# Exploring a minibinder against Cucumis cysteine proteinase inhibitor 5-like

The binder covers a mixed surface on cysteine proteinase inhibitor 5-like from Cucumis: hydrophobic strand residues, the end of a helix, and loops bearing charged side chains and a tryptophan.

Target sequence: MASDPVPGAGGYTPVKDPQSPHMKELAEWAVAEYNKKEGTHLRFVCILECESQIVEGVNYRFILKANDEKANEGNYEAIVWEKTWEDFKELVYFKQLLLSES

Starting 93-residue minibinder: QEFDFKEVSKKFFNFSKSKSEEELKEYLEELLSEQGMDVEFEVDDEDYEEYFGGEEVEEVVFAFEAEYDNIRFYFAAARINGKYYRGLIYENQ

Here is the predicted structure of the unmutated complex.
Amino acid sequence: MASDPVPGAGGYTPVKDPQSPHMKELAEWAVAEYNKKEGTHLRFVCILECESQIVEGVNYRFILKANDEKANEGNYEAIVWEKTWEDFKELVYFKQLLLSES
Amino acid sequence: QEFDFKEVSKKFFNFSKSKSEEELKEYLEELLSEQGMDVEFEVDDEDYEEYFGGEEVEEVVFAFEAEYDNIRFYFAAARINGKYYRGLIYENQ
Repeated sequence: MASDPVPGAGGYTPVKDPQSPHMKELAEWAVAEYNKKEGTHLRFVCILECESQIVEGVNYRFILKANDEKANEGNYEAIVWEKTWEDFKELVYFKQLLLSES
Repeated sequence: QEFDFKEVSKKFFNFSKSKSEEELKEYLEELLSEQGMDVEFEVDDEDYEEYFGGEEVEEVVFAFEAEYDNIRFYFAAARINGKYYRGLIYENQ
């Protein structure tokens, strides 16, 4: 599963402090990058979960909460690939998580 | 606010892998000392595989962890299925 930053690939390990400034920066960046690519206006709210996986750099997997422009709240899965030695970030995956109806 | 690990990462990950684990640890500690952080790293010899997605690691090149001034650092590199992988995870305040 090595240098391939695909969604859902391999195992992830929870980060110890999902709320650190570094994690918040990446999560906020992910929402902003998604907005830029898709022409949306999501507003980042908070991180619900954060996991990491070392590849060539690190894949960070977030479950995050964001509001759309009409204040509808949603949960999203995002994966950010970061290589600190290059000051590099790429949004690998971003998808709204749908709740099951019951 | 933010701590810039770019220069430390750049210097460290470009370092020759012909060096011993102890030489790598000492060099990393020197690099952080130049940034004003007197960090002493510990070798992670038990849990490193989970940081590589649970894959069977053929060879650990290094796995160093530390906590300094409430910043957690994890530097690791390993060979998996003939390929070299490396990363830095840090959690700042």

Binder helix 1 lies against target T84 and W85, helix 3 meets target I54, and strand 3 runs from target V55 toward H22. All structures and binding effects here are computed rather than measured. Each variant is made from the running best, initially the starting design.

## E50R/R72K/L88P

Q: What happens with E50R in helix 3, R72K in strand 2 and L88P in strand 3?

A: Predicted binding is sharply reduced, with no reliable pose. Originally, the E50 backbone bonds to target T13, R72 lies against target K16, and L88 touches target T84. Proline lacks a backbone NH and may disrupt the strand, but its effect is not isolated.

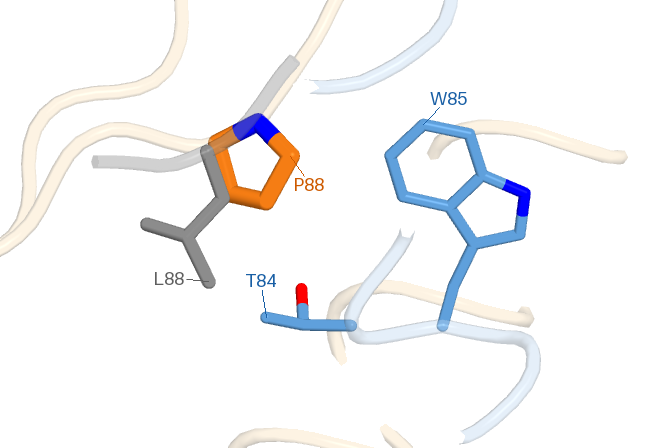
L88P near target T84 and W85, with the old side chain gray, the new one orange and target residues blue. The close-ups each come from a single predicted structure, whose polar contacts are dashed; only those that persist from model to model count as bonds in the text.

## Y85V

Q: How does trading tyrosine for valine in strand 3, Y85V, work out?

A: Predicted binding is improved, and this becomes the running best. Valine keeps tyrosine's contact with target V55 and also reaches E56, while binder R86 gains a backbone hydrogen bond to that glutamate. A smaller, strand-favoring residue may let this segment settle against the target loop.

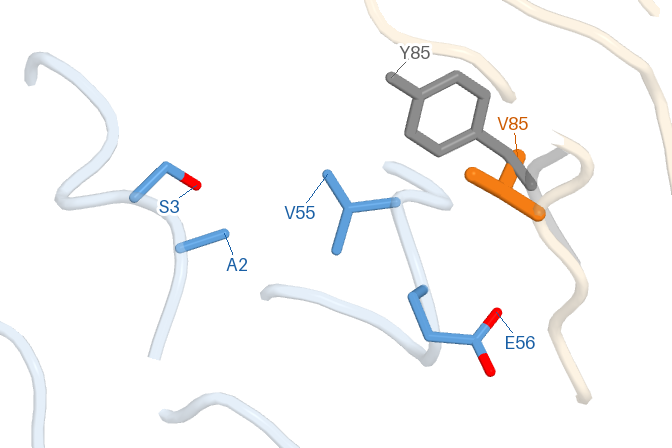
Y85V beside target A2, S3, V55 and E56.

## F5M/R72K/A76L

Q: What comes of pairing F5M in helix 1 with R72K/A76L in strand 2?

A: The variant scores below the running best. M5 and L76 turn glancing contacts with target T84 and I54, respectively, into packing. However, position 72 leaves target K16, and binder Y51 loses its backbone hydrogen bond with target I54. The added packing may come at the expense of the existing fit.

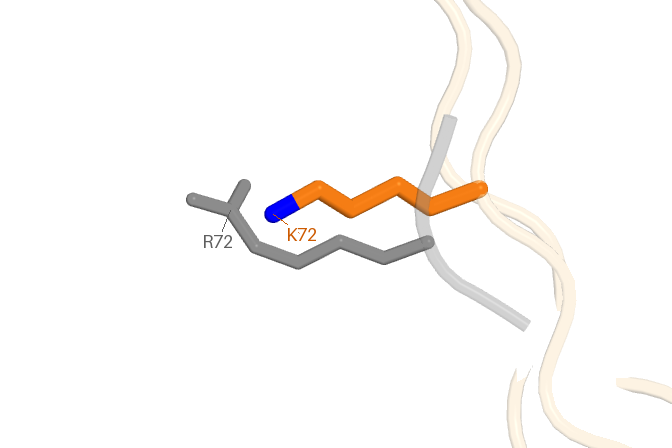
R72K, with the old binder overlaid on the new pose and no target residue close enough to draw.

## R86F

Q: What does an aromatic ring in strand 3, R86F, do?

A: It brings a large predicted loss, and the binder cannot be placed confidently. R86 forms a salt bridge with target E56, rests against W85 and pairs its backbone with G57. Phenylalanine cannot supply the charge, which may explain the result.

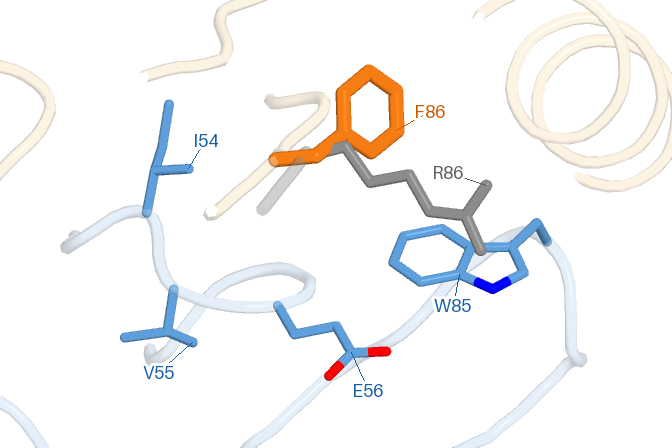
R86F among target I54, V55, E56 and W85.

## I89Y

Q: Further along strand 3, how does I89Y fare?

A: This edit is predicted to diminish binding greatly, leaving no dependable pose. Isoleucine nestles against target I54 and V58, a hydrophobic patch that may not accommodate a larger ring with a polar tip.

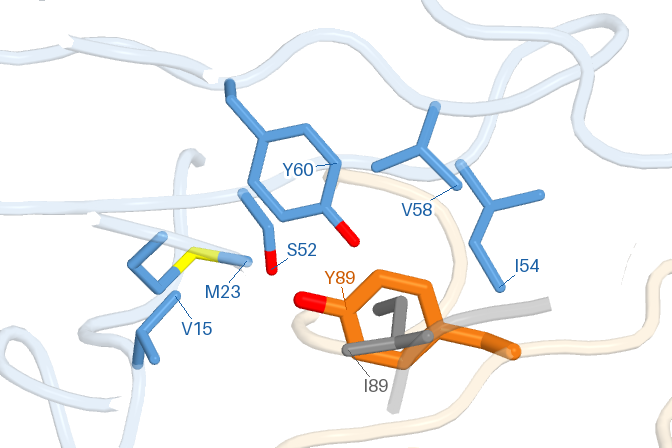
I89Y overlaid on the earlier pose, near target I54, V58 and Y60.

## K6S/R86K/I89H

Q: What if K6S in helix 1 accompanies R86K/I89H in strand 3?

A: The combination scores far below the running best. S6 replaces a salt bridge to target D87 with hydrogen bonds to D87 and T84, while K86 preserves the bridge to target E56. H89 leaves target I54 and V58 for V15, M23 and Y60. Losing the original hydrophobic fit is a plausible cause, though any of these edits could contribute.

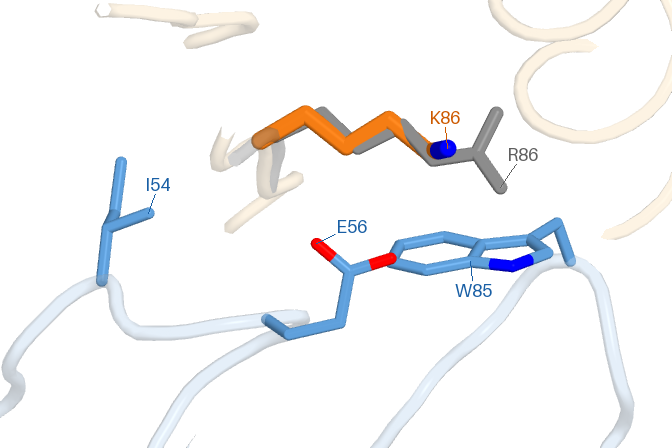
R86K with target I54, E56 and W85.

## G53H/Y90R/N92V

Q: How do the loop edits G53H and N92V combine with Y90R in strand 3?

A: Predicted binding is greatly reduced, and the pose becomes uncertain. Beforehand, G53 brushes target G10, G11 and Q53, while Y90 and N92 both hydrogen-bond to target H22. Crowding at the glycine or disruption at the target helix could be responsible.

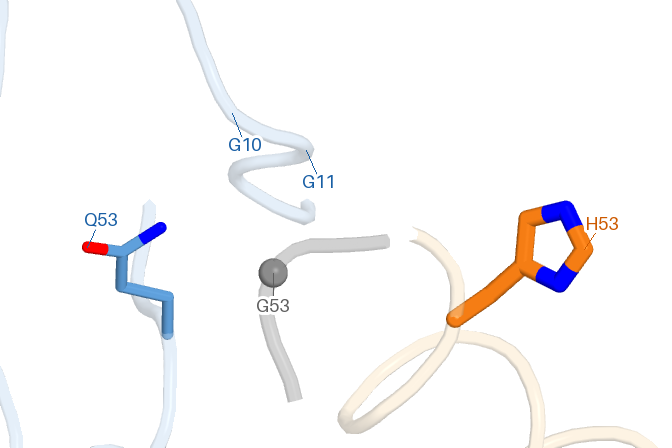
G53H superimposed on the earlier pose, beside target G10, G11 and Q53.

## F15E

Q: What follows from putting an acid in helix 1 with F15E?

A: Predicted binding is essentially unchanged, and the edit is not kept. Neither side chain touches the target consistently. Binder V85 loses its contact with target E56, which suggests that contact is dispensable.

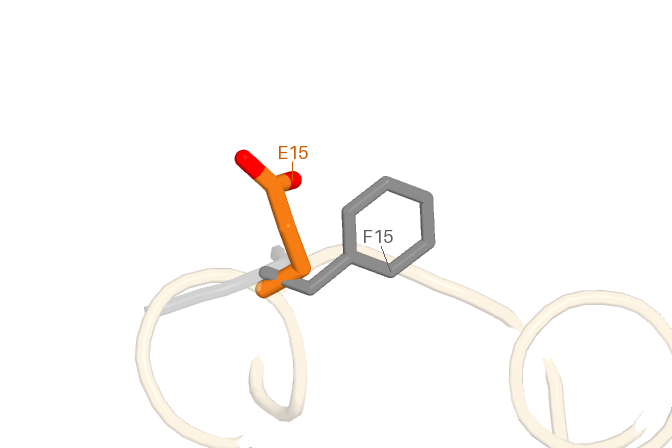
F15E, with no target residue near enough to show.

## F13Y

Q: What is the effect of adding a hydroxyl in helix 1 through F13Y?

A: The result is a predicted loss. Either ring lies against target W85, but with tyrosine, binder S9 loses its hydrogen bond to the W85 backbone, and binder V85 leaves target E56. The hydroxyl may nudge the helix out of position.

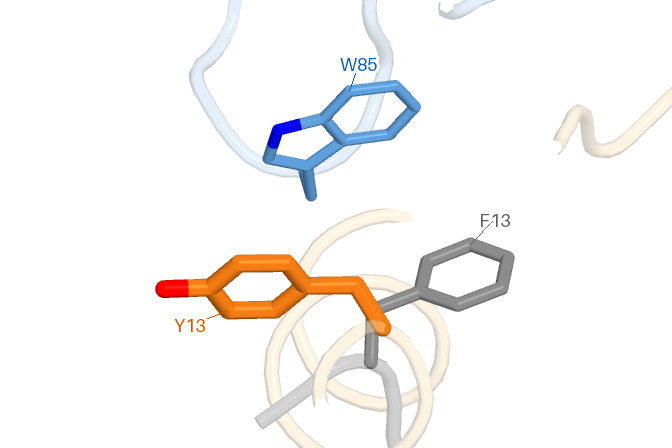
F13Y next to target W85.

## K10I

Q: How does the design respond to K10I, also in helix 1?

A: It scores far below the running best, without a trustworthy pose. K10 lies against target W85, and lysine's flexible chain and positive tip can both suit an aromatic ring. Isoleucine is shorter, branched and uncharged, so it may be a poorer partner.

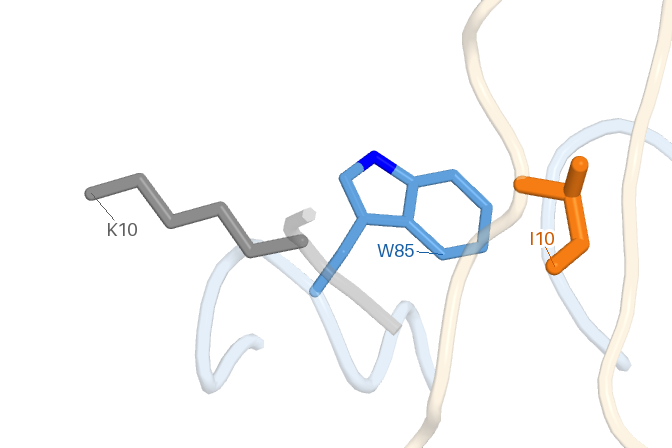
K10I laid onto the earlier pose, by target W85.

## F5Y/F15E/D69K

Q: Where does F5Y/F15E in helix 1, joined by D69K in a loop, lead?

A: The set is predicted to boost binding greatly, and it joins Y85V in the running best. Whereas F5 only grazes target T84, Y5 sits against both T84 and H22, and binder S9 gains a hydrogen bond to target T84. Positions 15 and 69 make no lasting target contact before or after. F5Y is thus a plausible contributor, especially as F15E alone changes little, but it is never separated from D69K.

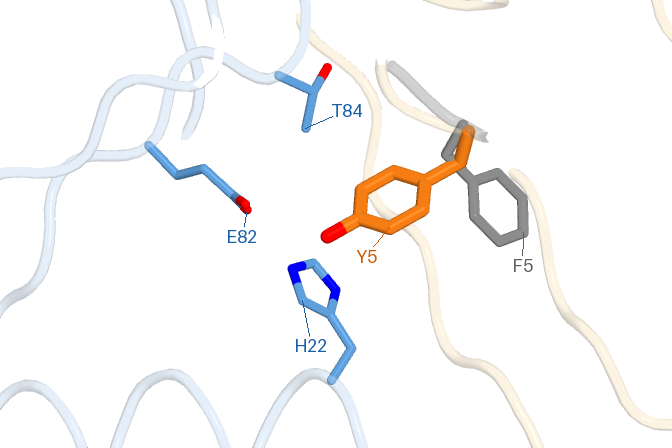
F5Y near target H22, E82 and T84.

## E50Q/G53N/R72H

Q: What about E50Q in helix 3, G53N in the following loop and R72H in strand 2?

A: Predicted binding is much reduced. Backbone bonds to target T13 and G11 survive, and N53 and H72 add hydrogen bonds to target Q53 and K16, respectively. Elsewhere, packing disappears between binder Y5 and target H22, and between binder S9 and target T84. The new bonds may accompany a shift that loosens helix 1.

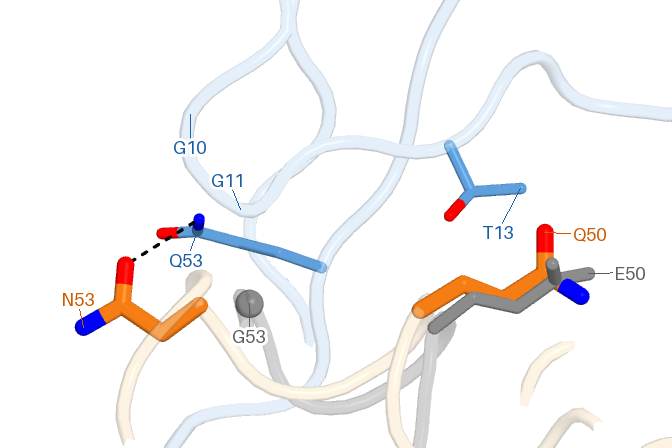
G53N and E50Q with target G10, G11, T13 and Q53.

## I89D

Q: How does a short acidic side chain in strand 3, I89D, compare?

A: It causes a large predicted loss, and no convincing pose emerges. Aspartate would put a charge where isoleucine covers target I54 and V58. Together with the tyrosine result, this suggests a preference for a compact, nonpolar residue.

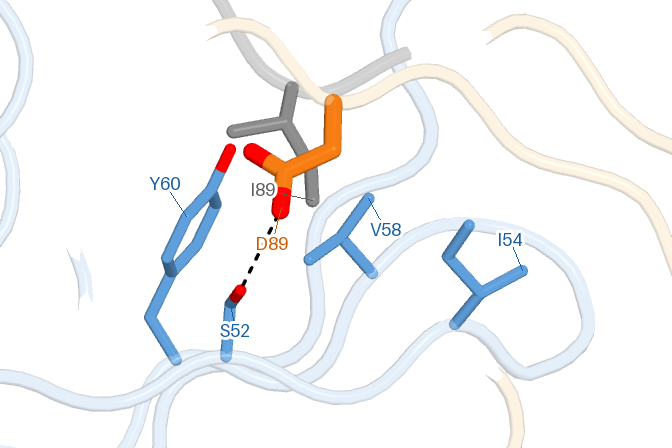
I89D facing target S52, I54, V58 and Y60.

## K10E/R86K/I89D

Q: What happens when K10E in helix 1 is combined with R86K/I89D?

A: This variant scores far below the running best and has no settled pose. The original residues meet target W85, E56 and the I54/V58 patch, respectively. Because I89D alone produces a large predicted loss, little can be inferred about its companions.

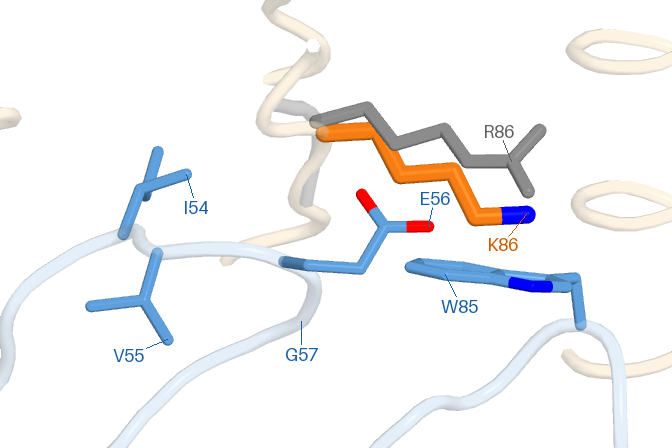
R86K overlaid on the earlier pose, near target E56, G57 and W85.

## K10L

Q: How does helix-favoring leucine perform in helix 1, as K10L?

A: Predicted binding is strongly reduced. Leucine touches target W85 as lysine does, yet binder Y5 and S9 lose their packing against target H22 and T84, respectively. Hydrophobic contact and helix preference seem insufficient here.

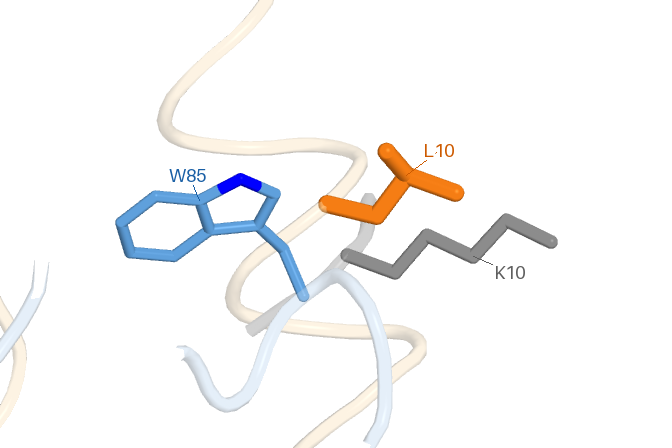
K10L alongside target W85.

## K10V

Q: And the smaller valine at that position, K10V?

A: It is predicted to diminish binding greatly. Contact with target W85 persists, but binder Y5 and S9 lose the same packing as with leucine. Every replacement tried here removes lysine's positive charge and shortens its reach, so either may matter; the contacts do not settle why.

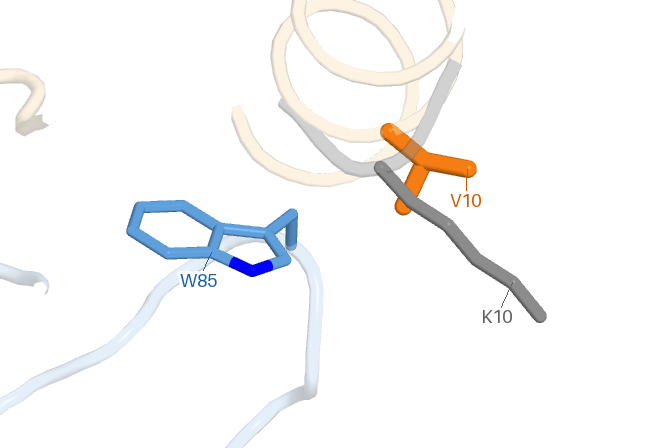
K10V against target W85.

## Y85V with F5Y/F15E/D69K

The overall best design carries F5Y/F15E/D69K/Y85V. It shows a large predicted gain over the start and has a confidently modelled interface.

Final sequence: QEFDYKEVSKKFFNESKSKSEEELKEYLEELLSEQGMDVEFEVDDEDYEEYFGGEEVEEVVFAFEAEYKNIRFYFAAARINGKYVRGLIYENQ

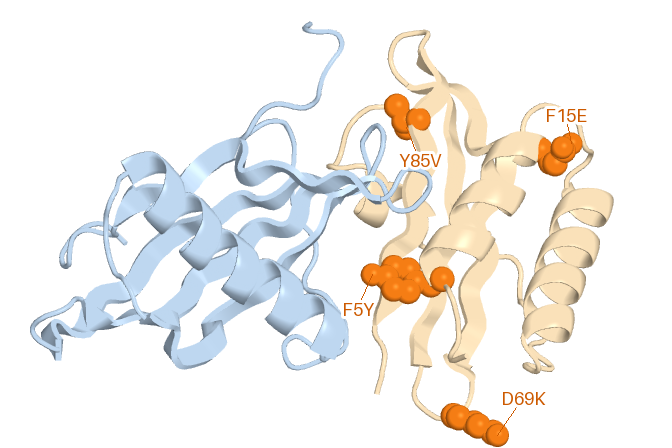
The final complex, with the target pale blue, the binder pale orange and side chains that differ from the start as orange spheres.

## What this target wants

Along binder strand 3, the predictions favor isoleucine at 89 for target I54 and V58, arginine at 86 for target E56 and W85, and valine over tyrosine at 85. Lysine at 86 can keep the salt bridge but is never tested alone. Binder Y51, F52 and Y74 add aromatic cover for target I54, though they are never varied.

In binder helix 1, the predictions favor lysine at 10 and phenylalanine at 13 against target W85. The best model also has binder K6 paired with target D87, and binder Y5 spanning target H22 and T84, although the evidence for both comes from combined edits.

The predictions argue against tyrosine or an acid at binder position 89, phenylalanine at 86, aliphatic replacements at 10 and an added hydroxyl at 13. Less directly, they caution against proline in strand 3 and against replacing binder G53. New contacts appear most useful when the existing fit of helix 1 and strand 3 is preserved.